The target is a HicA family toxin from a type II toxin-antitoxin system of Microbacterium aurum, possibly a single domain of the protein. Its site combines a helical stretch and the loop after it, a nearby strand, and the end of the chain.

Target sequence: MSPLPAQTTRKELIARLRAMGFDGPFAGTGKHPEFMQRGAQTVRLPNKHSQKSDIGRTLLANILRNAGITTIEWEQAG

Starting nanobody sequence: QVQLQESGGGLVQPGGSLRLSCAASGSTSGIRAMGWYRQPPGKQREWVATITSAGGTWYADSVKGRFAISRDNAKNTVYLQMNDLKPEDTAVYYCNAFINGDRSWGQGTQVTVSS

Modelled complex:
């Protein structure tokens, strides 16, 4: 069984990041997207005008990996 | 509305322990997570620990290995066991709950770690 869903929403991503202790979302500078922050760790958020289901498995995996968040942590934040 | 009531704060010597409690009442269905923040004297409020309805726990680096968050679902109560307390842990500790994308906050309980 895969620990990551086939897709999730931007709202769900933000909610789980907040449960893990991230603050935000904060506005980006200029053309950069919104981000969330926990100490030195930063997560860039997908554009809120992206497609209907918003975040596919590959994009979610990349976001979590870049933030140093495990799939186990993702599941337990839900 | 969710109401949060903290208790268990007090004065303790360095190396000592305290257990904070936070009881949630009111419209508690839909709470996704509960947690603790603290505000040290003259500093901004900072995150301490979170526990989710799925049972996941997270801790700020400054408290890992010393603090433990736990939950009693039957009582809608979250605990923060604080061991090996240090003077820098002195702060007002606030409980919060994440519900429907919003946060509800308690009024805080003072923890003072001093000789």
């Amino acid at each position: 069984m895969s620990p990551l869903p086939a897709q999730t929403t931007r709202k769900e991503l933000i909610a789980r990041l907040r449960a893990m202790g991230f603050d935000g979302p904060f506005a980006g500078t200029g053309k950069h997207p919104e981000f969330m922050q926990r100490g030195a760790q930063t997560v860039r958020l997908p554009n809120k005008h992206s497609q209907k289901s918003d975040i596919g498995r590959t994009l979610l995996a990349n976001i979590l990996r870049n933030a140093g968040i495990t799939t186990i942590e993702w599941e337990q934040a839900g | 509305q969710v109401q949060l009531q903290e208790s268990g704060g007090g004065l303790v010597q360095p190396g000592g322990s305290l257990r904070l409690s936070c009881a949630a009442s009111g419209s508690t269905s839909g709470i996704r997570a509960m947690g603790w923040y603290r505000q040290p004297p003259g500093k901004q409020r900072e995150w301490v620990a979170t526990i989710t309805s799925a049972g996941g726990t997270w801790y700020a680096d400054s408290v890992k290995g010393r603090f433990a968050i736990s939950r009693d679902n039957a009582k809608n109560t979250v605990y923060l066991q604080m061991n090996d307390l240090k003077p820098e842990d002195t702060a007002v500790y606030y409980c919060n709950a994440f519900i429907n994308g919003d946060r509800s906050w308690g009024q805080g309980t003072q923890v003072t770690v001093s000789s």

Numbering runs sequentially along each chain, without an antibody scheme. Every structure and outcome here is computed, and none rests on a binding measurement.

At the start, binder Arg32 in CDR1 forms a salt bridge with target Glu12, while framework Trp47 rests on target Met20, Gly21 and Arg38. CDR2 reaches target Ala19, Met20 and the chain's end, and CDR3 meets target Arg18. Each trial alters the baseline, the best design so far.

What happens when the binder takes arginine 32 to lysine, glycine 56 to asparagine and arginine 103 to methionine?

Prediction: A large loss. Arg32 pairs with target Glu12, despite the like charge of Arg16 nearby, while binder Gly56 grazes Gln76 and binder Arg103 grazes Phe22 and Asp23. The variant has no reliable placement on the target, and no single substitution can be blamed.

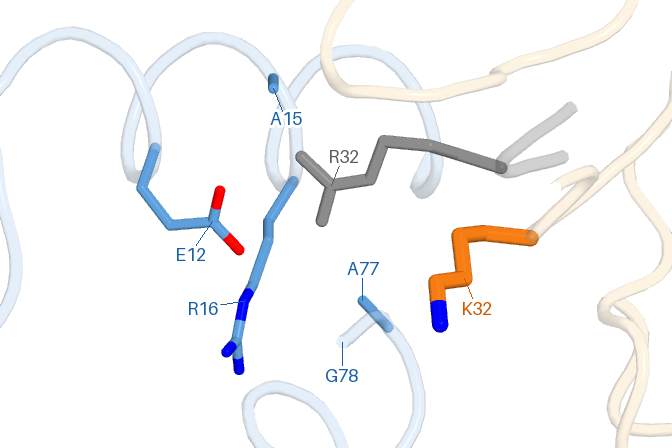
Arginine 32 to lysine near target Glu12 and Arg16, with the old side chain gray, the new one orange and target residues blue. In every panel, a dashed line is a polar contact in that particular model; the text counts only contacts that most of the models share.

How do threonine 50 to isoleucine and alanine 54 to leucine fare in CDR2?

Prediction: The modelled interface deteriorates. Thr50 lies against target Ala19 and hydrogen-bonds to its backbone, and binder Ala54 rests on Gln76. Lost bonding or added bulk could explain why the variant's position becomes uncertain.

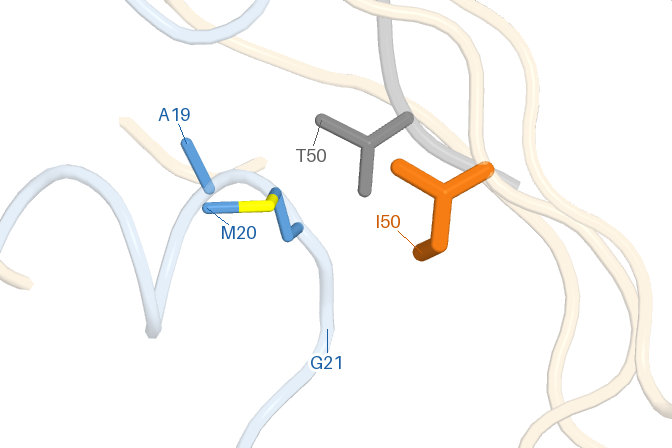
Threonine 50 to isoleucine beside target Ala19, Met20 and Gly21.

What does tryptophan 58 to asparagine do in CDR2?

Prediction: Computed binding goes down. Trp58 covers target Met20, Glu73, Gln76 and Ala77 and hydrogen-bonds to Glu73. Asparagine yields no dependable arrangement, probably because a small amide cannot replace the broad ring.

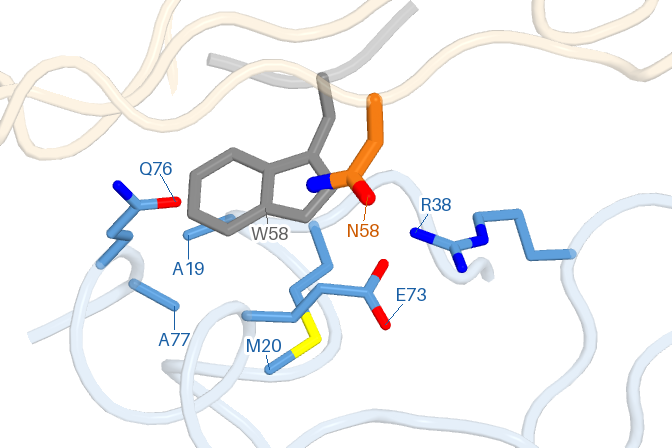
Tryptophan 58 to asparagine among target Met20, Glu73, Gln76 and Ala77.

What comes of alanine 33 to lysine, glycine 56 to glutamate and glycine 101 to proline?

Prediction: The variant comes out far behind. These small residues, spread across the CDRs, only brush target Ala19, Gln76 and Arg18, respectively. Their replacements leave the complex poorly defined, perhaps through crowding or altered loop shapes.

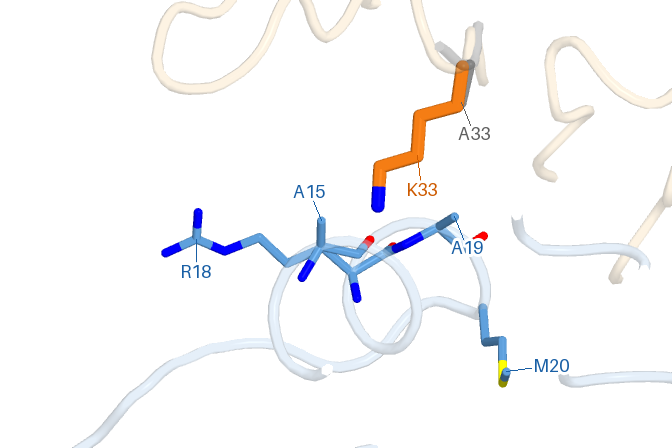
Alanine 33 to lysine near target Arg18 and Ala19, with the variant laid onto the earlier design's pose.

What about threonine 52 to serine, glycine 56 to arginine and phenylalanine 98 to serine?

Prediction: Computed binding drops sharply, with no trustworthy docking. In the baseline, Thr52 bonds to the backbone of target Gln76 and rests on Ala77, and binder Phe98 lies against Arg18. Replacing binder Gly56 again accompanies a large loss, but the causes cannot be separated.

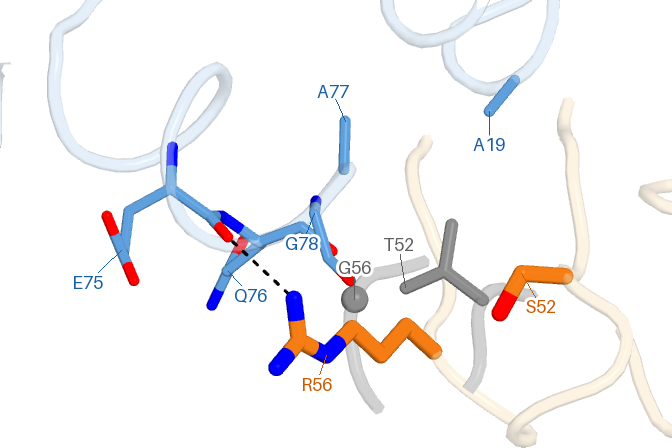
Glycine 56 to arginine and threonine 52 to serine near target Gln76 and Ala77.

How does phenylalanine 98 to glutamine fare in CDR3?

Prediction: The modelled interface improves, and this becomes the baseline. The ring's contact with target Arg18 gives way to a hydrogen bond with the backbone of Ala15. A less bulky side chain may sit more comfortably against this helix.

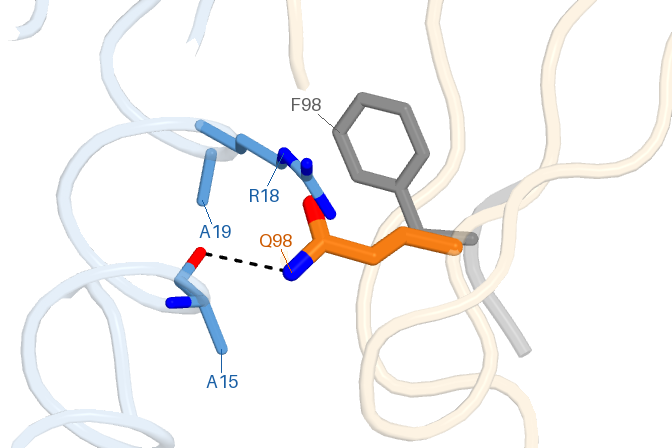
Phenylalanine 98 to glutamine beside target Ala15, Arg18 and Ala19.

What is the effect of aspartate 102 to glycine in CDR3?

Prediction: It is computed to be strongly unfavorable, and the binder's placement becomes uncertain. Asp102 has no lasting contact with the target, so contacts do not explain this result.

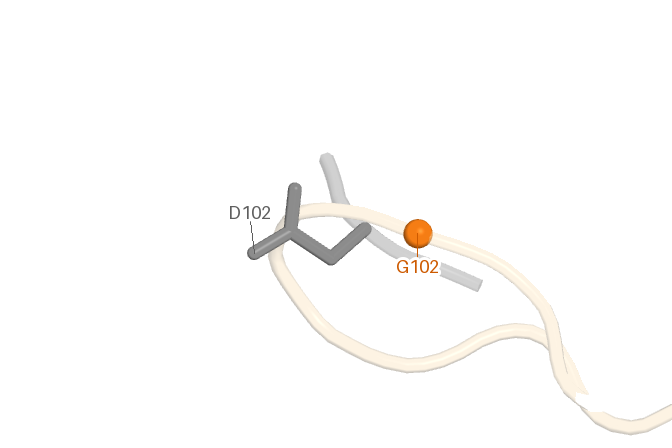
Aspartate 102 to glycine, with no target residue close enough to be drawn.

What does glycine 101 to glutamine do in the same loop?

Prediction: Computed binding is essentially unchanged, and the baseline keeps glycine. Where Gly101 only skims target Lys11 and Arg18, glutamine leans on Lys11 and makes a backbone hydrogen bond to Arg18. Extra contacts need not bring an advantage.

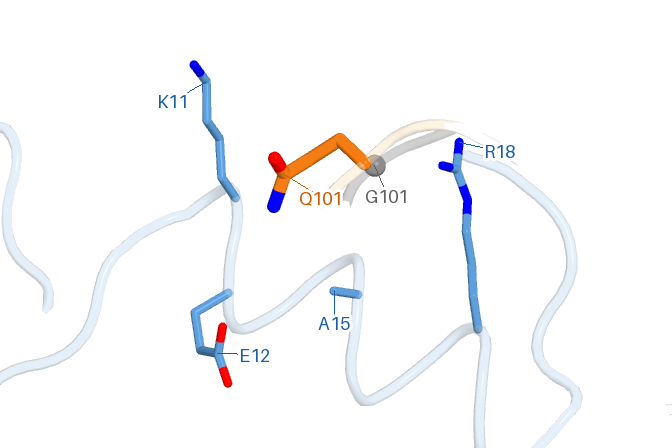
Glycine 101 to glutamine near target Lys11 and Arg18.

How do threonine 52 to serine and alanine 54 to lysine work together?

Prediction: A gain, and both are carried forward. Ser52 keeps the bond to the backbone of target Gln76 but gives up packing on Ala77, while Lys54 extends from Gln76 to Gly78. Binder Arg32 and Gln98 gain bonds to the backbones of target Ala77 and Ala19, respectively. Lysine's reach and charge may suit the acidic chain end, though neither substitution is isolated.

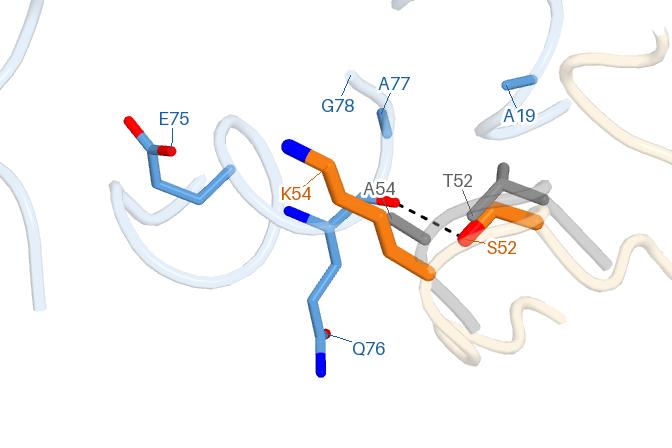
Alanine 54 to lysine and threonine 52 to serine beside target Gln76, Ala77 and Gly78.

What follows from alanine 33 to glycine in CDR1?

Prediction: The variant comes out behind. The light touch on target Ala19 disappears, as does the bond from binder Arg32 to the backbone of Ala77. The methyl group may fill a small gap or steady the loop.

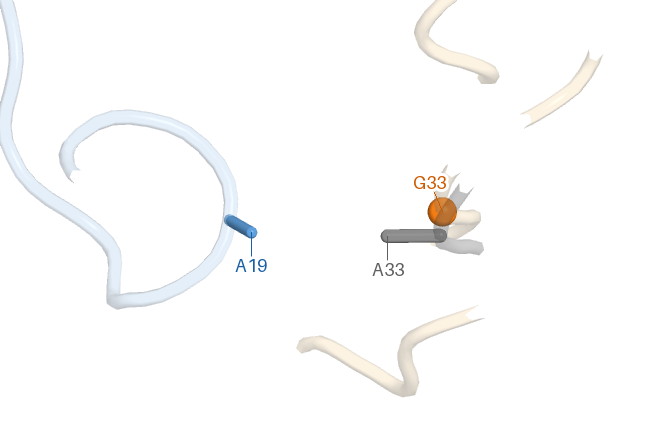
Alanine 33 to glycine beside target Ala19.

What happens with threonine 50 to serine, glutamine 98 to alanine and aspartate 102 to glycine?

Prediction: Computed binding goes up, giving a new baseline. Ser50 gives up the bond to target Ala19 and only brushes Ala19, Met20 and Gly21. Ala98 trades bonds to the Ala15 and Ala19 backbones for packing on Arg18, which Gly102 now grazes.

Elsewhere, binder Tyr37 packs against and bonds to target Asp23, and binder Arg103 bonds to the backbone of Arg18. Binder Arg32 loses its bond to Ala77, and binder Trp47 leaves Met20. Smaller side chains may let the nanobody settle differently. The credit belongs to the group, since Gly102 alone gives a large predicted loss on an earlier baseline.

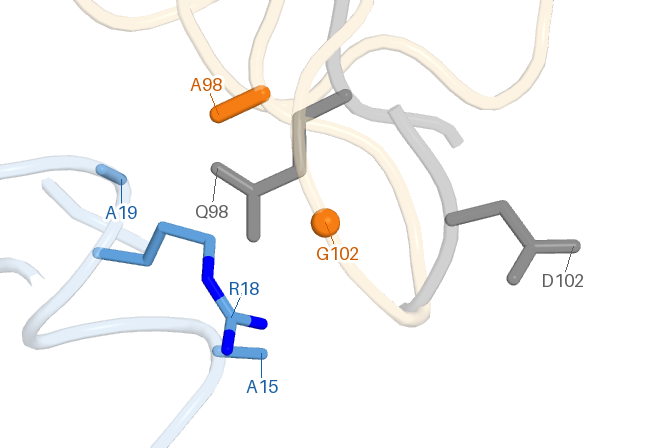
Glutamine 98 to alanine and aspartate 102 to glycine near target Ala15, Arg18 and Ala19.

How do serine 50 to glycine and serine 53 to glycine fare in CDR2?

Prediction: The pair is computed to be unfavorable. Ser50's light contacts with target Ala19, Met20 and Gly21 vanish, along with Ser53's touch on Gly78. The glycines may leave gaps or loosen the loop.

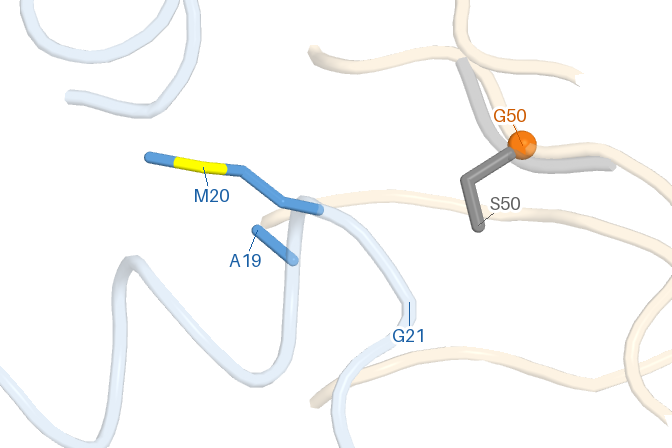
Serine 50 to glycine near target Ala19, Met20 and Gly21.

What does serine 52 to asparagine do?

Prediction: The modelled interface deteriorates greatly. The bond to the backbone of target Gln76 survives, and binder Tyr37 gains one to the backbone of Gly21, but binder Lys54 comes off Gly78. The larger amide may fit poorly, though these contacts hardly account for so large a drop.

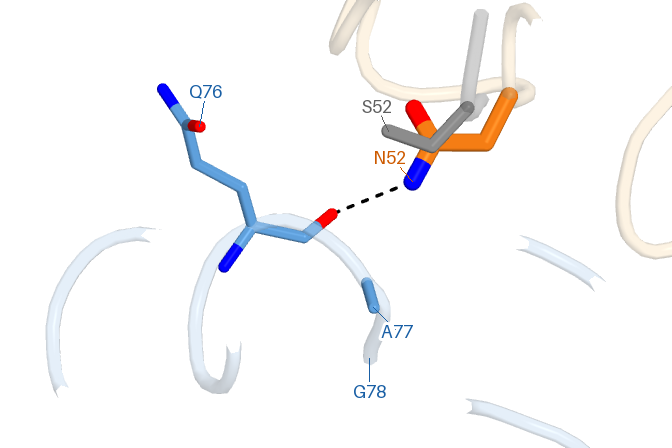
Serine 52 to asparagine beside target Gln76, Ala77 and Gly78.

And serine 52 to proline?

Prediction: A large loss. Proline cannot donate a hydrogen bond and merely grazes target Gln76. Binder Trp58 loses its bond to Glu73, and binder Tyr37 shifts from Asp23 to Gly21. Taken with asparagine, this suggests that position 52 needs both a donor and a compact shape.

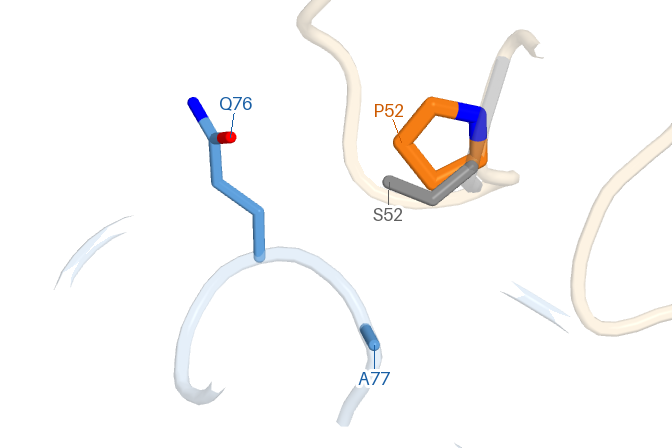
Serine 52 to proline beside target Gln76 and Ala77.

What is the result of tryptophan 58 to tyrosine?

Prediction: Computed binding goes down. Tyrosine still covers target Met20, Glu73 and Ala77, but loses Gln76 and replaces the bond to Glu73's side chain with bonds to the Glu73 and Ala77 backbones. Binder Ser52 gains packing on Ala77, and binder Lys54 gains a salt bridge and a bond to the backbone of Glu75, while binder Arg32 leaves Ala15. As with asparagine, the indole's breadth seems hard to replace.

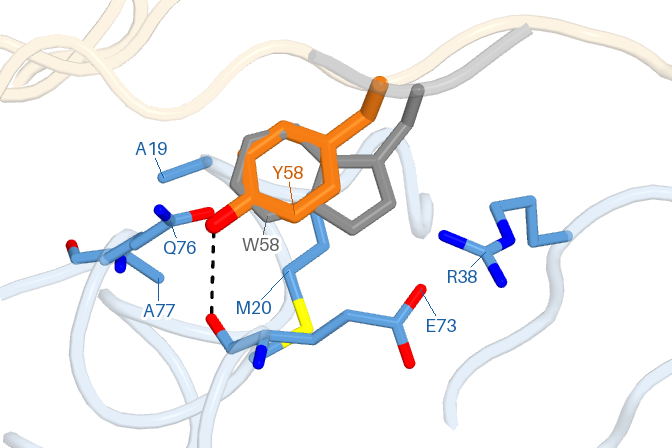
Tryptophan 58 to tyrosine among target Met20, Glu73, Gln76 and Ala77.

How does serine 50 to glycine fare by itself?

Prediction: It comes out behind. The light contacts with target Ala19, Met20 and Gly21 disappear again, and this substitution suffices for a predicted loss without changing binder Ser53. A small side chain here may fill space or steady CDR2.

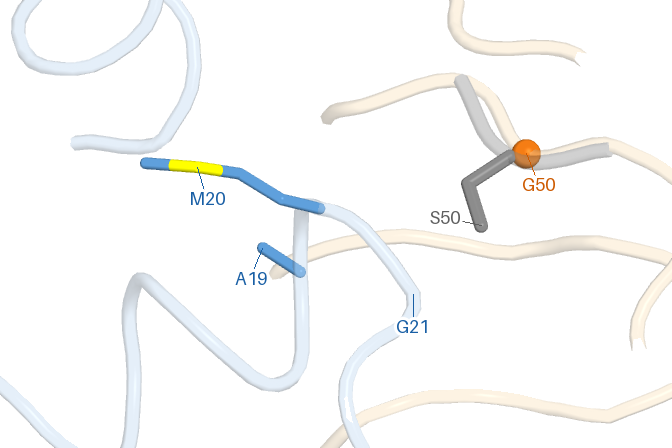
Serine 50 to glycine alone, beside target Ala19, Met20 and Gly21.

The best design overall carries threonine 50 to serine, threonine 52 to serine, alanine 54 to lysine, phenylalanine 98 to alanine and aspartate 102 to glycine. It comes out far ahead of the start in the prediction, with a confidently modelled interface.

Final nanobody sequence: QVQLQESGGGLVQPGGSLRLSCAASGSTSGIRAMGWYRQPPGKQREWVASISSKGGTWYADSVKGRFAISRDNAKNTVYLQMNDLKPEDTAVYYCNAAINGGRSWGQGTQVTVSS

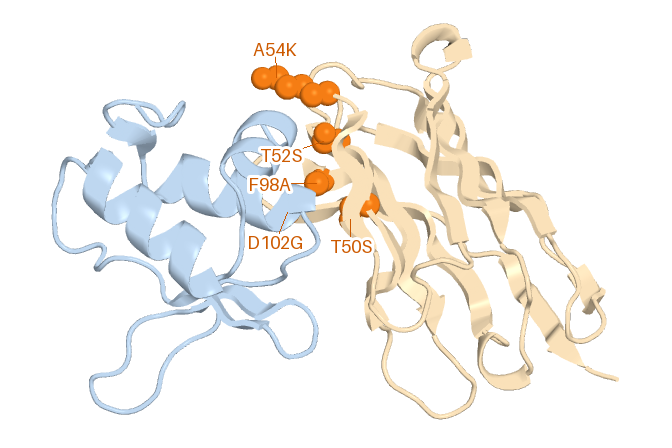
The whole final complex, with the target pale blue, the binder pale orange and side chains that differ from the start as orange spheres.

Against the target's chain end, the predictions favor binder Trp58 spanning Met20, Glu73, Gln76 and Ala77, a compact hydroxyl residue at binder position 52 bonding to the Gln76 backbone, and binder Lys54 lying along Gln76 and Gly78. Against the helix, they favor small side chains at binder positions 33, 50 and 98, with Ser50, Ala98 and Gly102 supported as a set.

Around this center, binder Arg32 supplies a positive charge for target Glu12, and binder Arg103 pairs with Asp23 and bonds to the Arg18 and Phe22 backbones. Framework Tyr37 also holds target Asp23, and framework Trp47 covers Gly21 and Arg38, although none of these residues is tested alone.

The predictions argue against glycine at binder position 33 or 50, asparagine or proline at 52, and smaller replacements for Trp58. Replacing Gly56 deserves caution, though it is only tried alongside other substitutions.